# Nanobody mutations against a Bacteroidales plasmid maintenance system killer protein

The target was the plasmid maintenance system killer protein from Bacteroidales: MNVVILDPDLDELLHTKKNKRYRKVERSKKLWEGLERTIQLMESVKNIDKLHEYSFLHYEKLKHGSYKGKSSVRIANGAIERLIFSENENGIEVYIIELNDTHYGNKR

Starting nanobody, numbered sequentially along the chain: EVQLVESGGGLVQPGGSLTLSCAASGFTFSEATMAWYRQAPGKKRELVAGIASDGYTIYDDSVKGRFTISRDNAKNSVYLQMNSLRAEDTAVYYCARPSVLRSSGRPAVWGQGTLVTVSS

A model of the two together, with the target as the first chain:
């Protein structure tokens, strides 16, 4: 899929390996490598429905809270961090909104 | 050379309206996702709205229902209609072509910014 980075802090992290908002990821090899692998996987698949084939992503459409109607995937095993995104109607392009580590995971 | 030039910023009263415009050049505009961001003093630059090449739109929750992003591919332009303006909307607004990681690692391109002040 085409992966568009709408979060300027995440874009900076991905290009420079440094960003103040995402310092936890910057300082964690596990989280950093997990983020890169997750984005590469999303780039490699044909469309959004293919994310269901990778159970470790825990791909879901969020039903509640400030992210209602957005999609999420896990970036690392045992990590609380979720990549939050939207997709276009035919599911071939995704728009990365942010990496969330605190707020949506308590509500379903 | 890729260029994004914003216009339409200014001083407006709460509840007022403004239309921002962004003229793009140096790339195939009709194929690009375009977005508006804003940055208030002492705060990070944040997404306001995005519009895909196929017309799919994305809004930050804080502006949903008040702001409308649109594009005109014939004029290589993206617009932000801002209605029901509030003091917290005061910021420098930036037009951008967000980065796309797939093919070239194409970096984001930013305009110079246009100031919107909502004065009570």
């Amino acid at each position: 899929m085409n992966v568009v980075i709408l979060d300027p802090d995440l874009d900076e992290l991905l290009h420079t390996k440094k960003n103040k908002r995402y310092r936890k990821v910057e300082r964690s090899k596990k989280l950093w490598e997990g983020l890169e692998r997750t984005i590469q996987l999303m780039e490699s698949v044909k469309n959004i429905d293919k994310l269901h084939e990778y159970s470790f992503l825990h791909y879901e459409k969020l039903k509640h809270g400030s992210y209602k109607g957005k999609s999420s995937v896990r970036i690392a095993n045992g990590a609380i961090e979720r990549l939050i995104f939207s997709e276009n109607e035919n599911g071939i392009e995704v728009y990365i909104i942010e990496l969330n580590d605190t707020h949506y995971g308590n509500k379903r | 050379e890729v260029q994004l030039v914003e216009s339409g910023g200014g001083l407006v009263q709460p509840g007022g309206s403004l239309t921002l415009s962004c003229a793009a050049s140096g790339f195939t505009f009709s194929e690009a996702t375009m977005a508006w961001y804003r940055q208030a003093p002492g705060k990070k630059r944040e997404l306001v709205a995005g519009i895909a090449s196929d017309g799919y739109t994305i809004y930050d929750d804080s502006v949903k229902g008040r702001f409308t992003i649109s594009r005109d591919n014939a004029k290589n332009s993206v617009y932000l209609q801002m209605n029901s303006l509030r003091a917290e909307d005061t910021a420098v607004y930036y037009c951008a072509r967000p980065s796309v990681l797939r093919s070239s690692g194409r970096p984001a391109v930013w305009g110079q910014g246009t100031l919107v002040t909502v004065s009570s």

All structures were computed, and every binding outcome was inferred from them rather than measured.

## T33I/A52Y/R102S

T33I/A52Y/R102S was strongly disfavored by the calculation relative to the starting design. Originally, Thr33 in CDR1 rested on target Val4, Ala52 in CDR2 touched target Tyr95, and the backbone of Arg102 in CDR3 hydrogen-bonded to target Glu43. The variant could not be placed reliably on the target, leaving the cause unresolved.

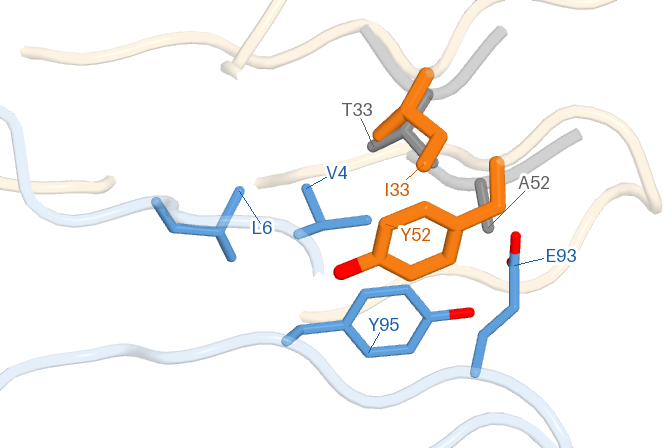
T33I and A52Y beside target Val4, Leu6, Glu93 and Tyr95, with old side chains gray, new ones orange and target residues blue. Only one of the repeated predictions is pictured each time, with dashes for its possible hydrogen bonds; the discussion ignores those that don't recur across predictions.

## Y56N/S99M

Predicted affinity decreased with Y56N/S99M. Tyr56 in CDR2 had covered target Ser86, Glu87, Asn88 and Tyr95 and hydrogen-bonded to the Glu87 backbone, whereas asparagine only grazed this patch. Met99 in CDR3 added packing but gave up serine's hydrogen bond to target Asp11. Losing the ring may have outweighed that packing, and the starting design remained the current lead.

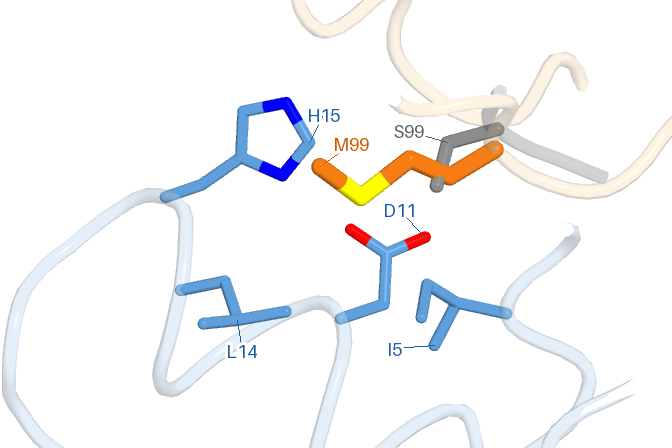
S99M beside target Ile5, Asp11, Leu14 and His15.

## A52N/P107R

The modelled interface improved with A52N/P107R, which became the current lead. Asn52 kept alanine's contact with target Tyr95 and added hydrogen bonds to it and to target Glu93. In CDR3, where Pro107 had made no lasting contact, arginine formed a salt bridge with target Asp11 and lay against Glu12 and His15. Both mutations put hydrogen-bond donors beside target carboxylates, so either could explain the gain.

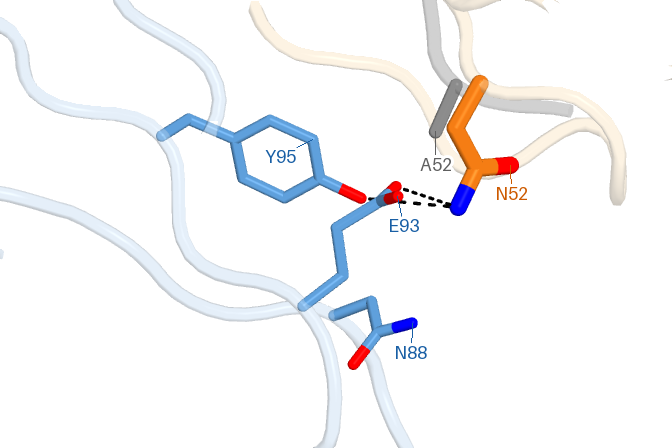
A52N beside target Asn88, Glu93 and Tyr95.

## Y56F/A108I

Y56F/A108I was predicted to be advantageous and was carried forward. Lacking the hydroxyl, Phe56 lost the bond to the target Glu87 backbone but still covered Glu87, Asn88, Glu89 and Tyr95, suggesting that the ring mattered more. Ile108 in CDR3 retained alanine's backbone hydrogen bond to target Asp11 and added packing against it.

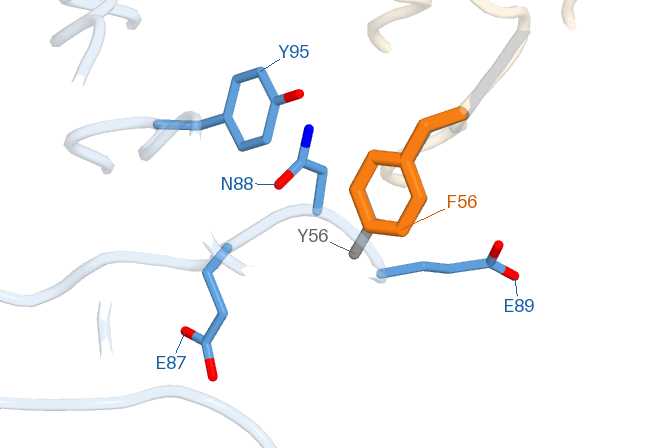
Y56F beside target Glu87, Asn88, Glu89 and Tyr95.

## F56E/R106L/I108K

The calculation disfavored F56E/R106L/I108K. Glu56 bonded to the backbone of target Glu89, but brought two negative charges together and lost the ring's contacts with target Glu87 and Tyr95. In CDR3, Leu106 lost the backbone bond to target His15, Lys108 only brushed the target, and the Arg107 salt bridge disappeared. Any of these changes could have contributed.

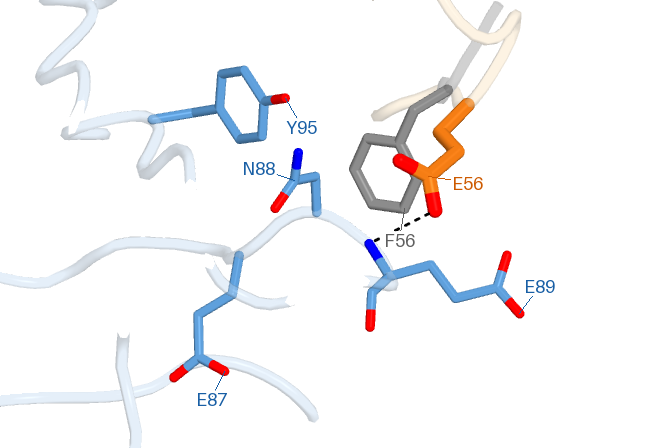
F56E beside target Glu87, Asn88, Glu89 and Tyr95.

## F56I/R107E

With F56I/R107E, the modelled interface deteriorated sharply. Ile56 kept only a faint contact with target Glu89, suggesting that hydrophobicity could not substitute for the ring's reach. Glu107 forfeited the salt bridge to target Asp11, as expected when a positive side chain becomes negative.

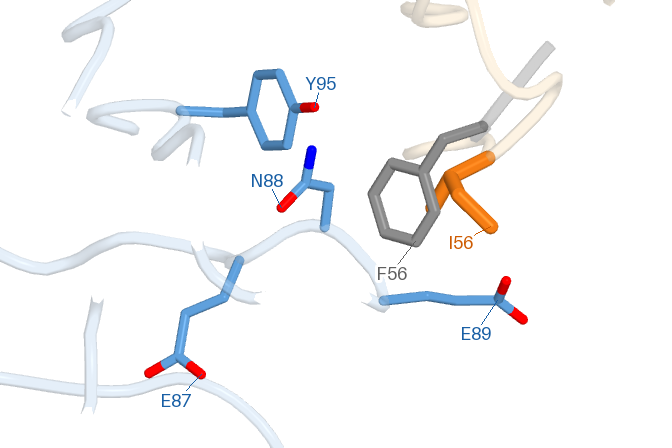
F56I beside target Glu87, Asn88, Glu89 and Tyr95.

## N52D/P98L

N52D/P98L was predicted to be very damaging. Aspartate resembles asparagine in shape but lacks its amide donor: Asp52 lost the bonds to target Glu93 and Tyr95 and put a like charge near Glu93. In CDR3, Pro98 had touched target Val4 and Leu6, while leucine touched only Val4.

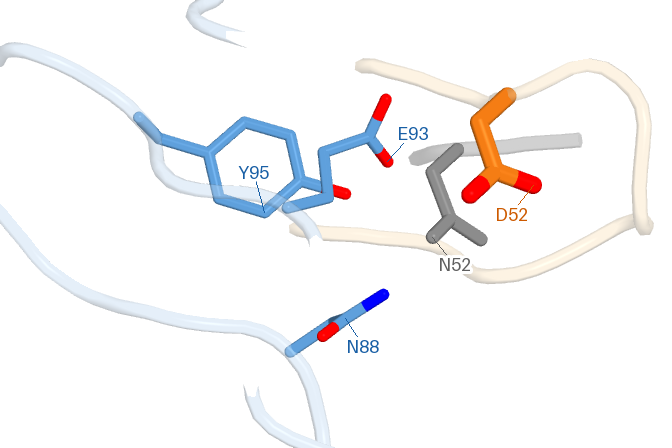
N52D beside target Asn88, Glu93 and Tyr95.

## T33N/S99D

T33N/S99D left predicted affinity about the same and was not adopted. Asn33 met target Val4 as threonine had. Asp99 kept the main-chain hydrogen bond to target Ile5, and a new bond to target His15 may have offset the negative charge now close to target Asp11.

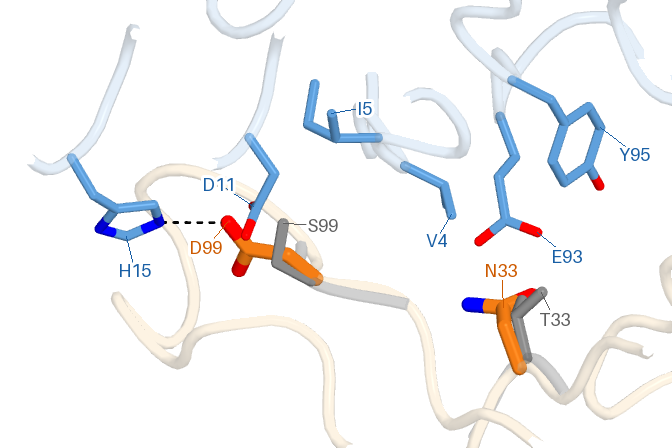
S99D and T33N beside target Val4, Ile5, Asp11 and His15.

## N52E/S99N

Predicted affinity decreased steeply with N52E/S99N. Asn99 reproduced serine's bonds to target Ile5 and Asp11. Glu52 held on to target Tyr95 but replaced the hydrogen bond to target Glu93 with a close pairing of acids, making it the likelier cause.

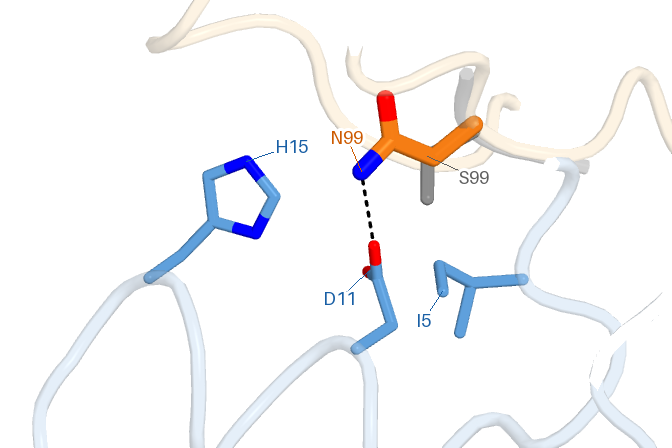
S99N beside target Ile5, Asp11 and His15.

## T33I/N52Y/F56S

The calculation heavily disfavored T33I/N52Y/F56S. Ile33 still touched target Val4, but Tyr52 lay against target Tyr95 without either of asparagine's hydrogen bonds, and the small Ser56 made no stable contact. Weakening both CDR2 positions plausibly explained the drop.

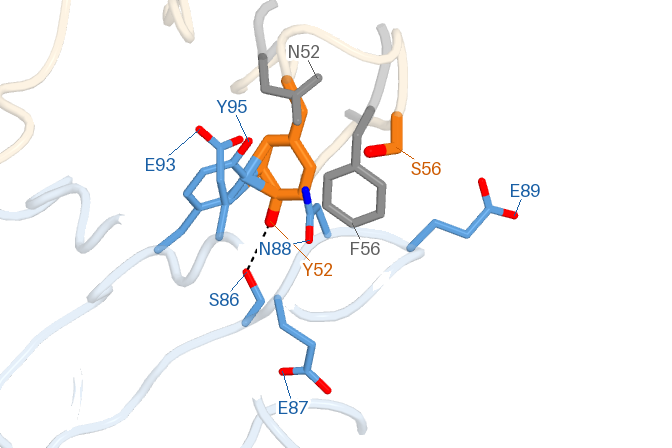
N52Y and F56S beside target Glu87, Asn88, Glu89, Glu93 and Tyr95.

## T33V/I58L/R106D

Predicted affinity increased with T33V/I58L/R106D, making it the current lead. Val33 offered target Val4 a wholly nonpolar neighbor in place of threonine. Leu58 in CDR2 reached both target Leu6 and Tyr95, where isoleucine had reached only Tyr95. Asp106 kept the backbone bond to target His15 despite the charge reversal. Better hydrophobic packing was a plausible reason, though no mutation was tested alone.

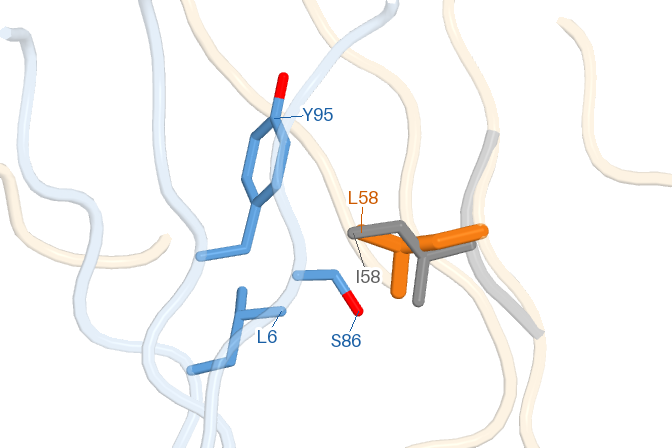
I58L beside target Leu6, Ser86 and Tyr95.

## N52A/I108A

The modelled interface deteriorated when N52A/I108A restored two original alanines. Ala52 lost the hydrogen bonds to target Glu93 and Tyr95, and Ala108 kept its backbone bond to target Asp11 but lost the packing. A recovered bond between binder Asp54 and target Asn88 apparently did not compensate.

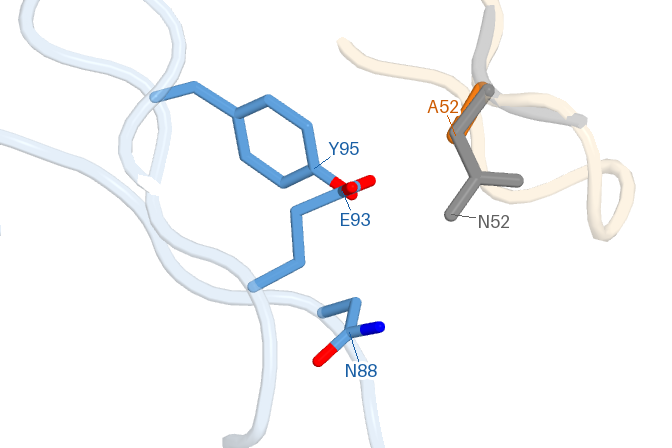
N52A beside target Asn88, Glu93 and Tyr95.

## V33Y/S99G/D106Y

V33Y/S99G/D106Y was predicted to be tolerated, without displacing the current lead. Tyr33 extended beyond target Val4 to Leu6 and Tyr95. Gly99 preserved the main-chain bond to target Ile5 but had no side chain for Asp11, while Tyr106 lost the bond to target His15. Gains and losses may have cancelled.

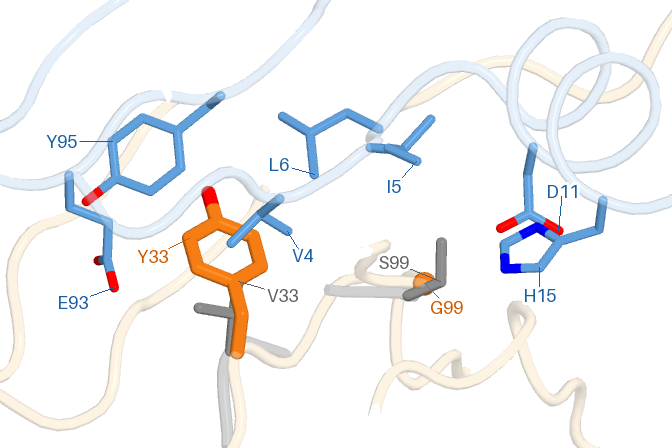
S99G and V33Y beside target Val4, Ile5, Leu6, Asp11 and Tyr95.

## P98Q/D106K

P98Q/D106K was disfavored by the calculation. Gln98 still touched target Val4 and Leu6, and Lys106 kept the backbone bond to target His15, so their own contacts did not explain the result. Elsewhere, binder Asn52 and Leu101 lost packing against target Tyr95 and Ile5, respectively, although binder Arg102 gained a salt bridge to target Glu36.

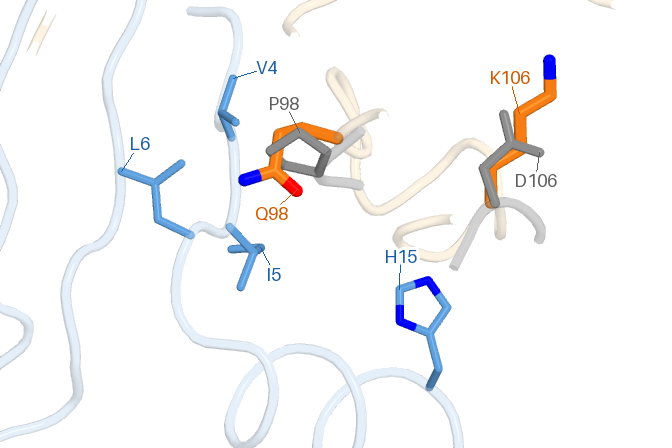
P98Q and D106K beside target Val4, Ile5, Leu6 and His15.

## P98V/S99Y

P98V/S99Y made little difference to predicted affinity and was not kept. Val98 took over proline's nonpolar contacts with target Val4 and Leu6. Tyr99 traded the bond to target Asp11 for packing against Ile5 and His15. Its main-chain bond to Ile5 survived, as it had with much smaller residues.

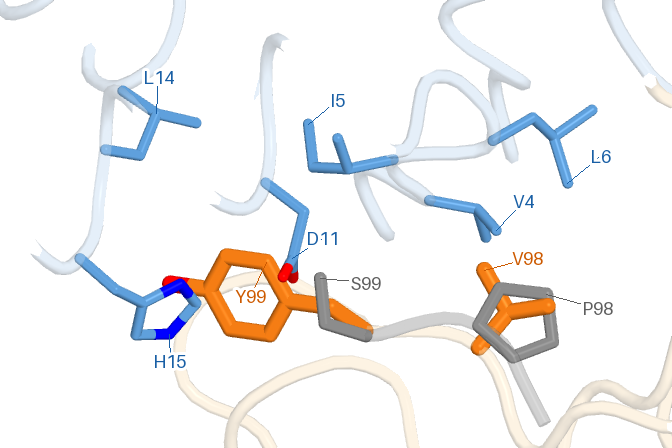
S99Y and P98V beside target Val4, Ile5, Leu6, Asp11 and His15.

## L58I/R102K

The calculation rated L58I/R102K about level with the current lead, which stayed in place. Lys102 preserved arginine's packing and backbone bond to target Glu43 but lost a second hydrogen bond to it. Ile58 gave up target Leu6, which cautions against crediting that contact alone for the gain from T33V/I58L/R106D.

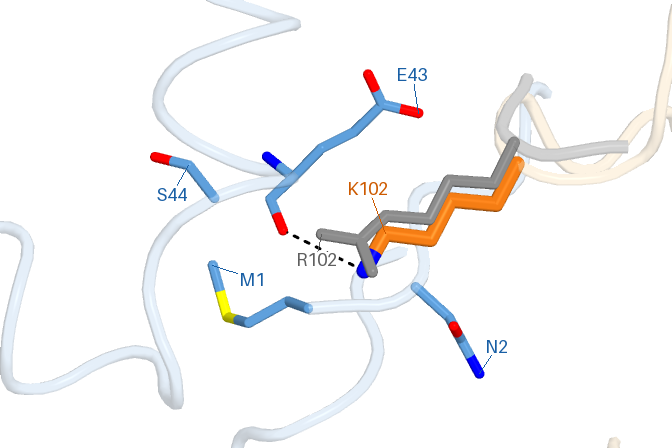
R102K beside target Met1, Asn2, Glu43 and Ser44.

## N52M/S99N

N52M/S99N was predicted to be severely damaging. Met52 touched target Tyr95 but supplied neither of the amide's hydrogen bonds. Asn99 this time missed target Asp11, and binder Arg102 lost its backbone bond to target Glu43. The result fit a need for asparagine at binder position 52, although a cost from S99N could not be excluded.

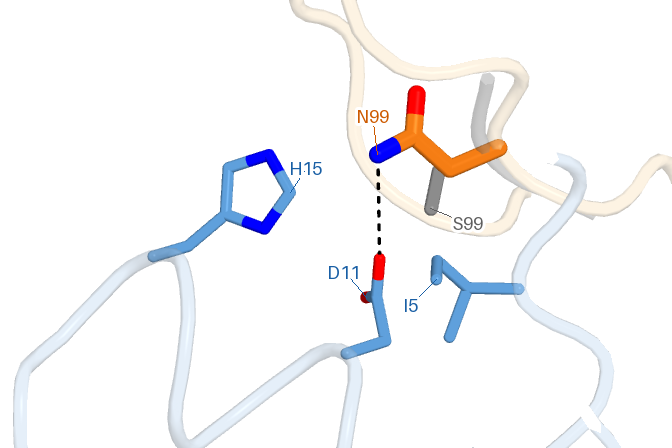
S99N beside target Ile5, Asp11 and His15.

## R102K/D106N

Predicted affinity was essentially unchanged by R102K/D106N, and the current lead was retained. Lys102 reproduced arginine's contacts with target Glu43, and Asn106 maintained the bond to target His15. Both positions bonded through their backbones, which may explain why similar side chains were accommodated.

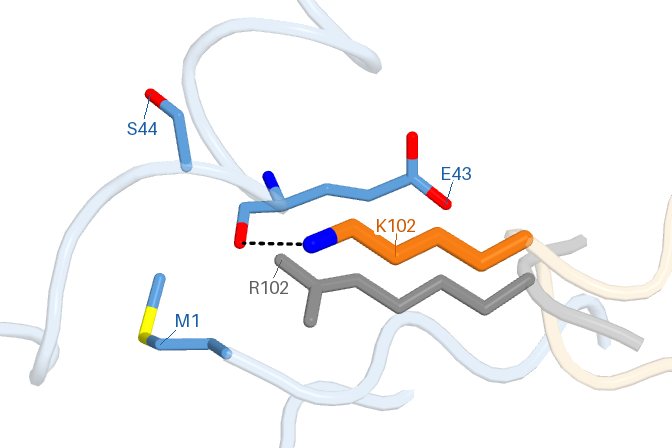
R102K beside target Met1, Glu43 and Ser44.

## T33V/A52N/Y56F/I58L/R106D/P107R/A108I

The best design combined these seven mutations. It was strongly favored over the start by the calculation, and its interface was predicted with confidence.

Final nanobody: EVQLVESGGGLVQPGGSLTLSCAASGFTFSEAVMAWYRQAPGKKRELVAGINSDGFTLYDDSVKGRFTISRDNAKNSVYLQMNSLRAEDTAVYYCARPSVLRSSGDRIVWGQGTLVTVSS

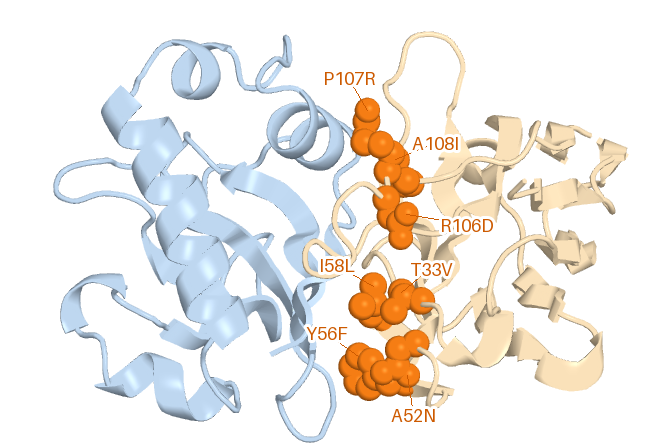
The final complex, with the target pale blue, the binder pale orange and side chains that differ from the start as orange spheres.

## What the predictions favored

The predictions favored a binder that paired its CDR3 backbone, at positions 99 and 101, with Ile5 and Val3 of the target's first strand. Largely nonpolar side chains covered this stretch: binder Val33, Pro98 and Val100 met target Val4, binder Tyr37, Leu47 and Leu58 met target Leu6, and binder Trp110 met target Pro8.

In CDR2, the clearest preferences were asparagine at 52, hydrogen-bonding to target Glu93 and Tyr95, and an aromatic ring at 56, spanning target Glu87, Asn88 and Tyr95. In CDR3, the favored combination engaged target Asp11 through a salt bridge from Arg107 and packing from Ile108. Binder positions 33, 99 and 106 accepted varied side chains, 98 accepted valine and 102 accepted lysine.

Because mutations always came in groups, these individual preferences remained inferences. The predictions argued most consistently against replacing binder Asn52, removing the ring at 56, placing acids beside target Glu93 or Glu89, and breaking the salt bridge to target Asp11.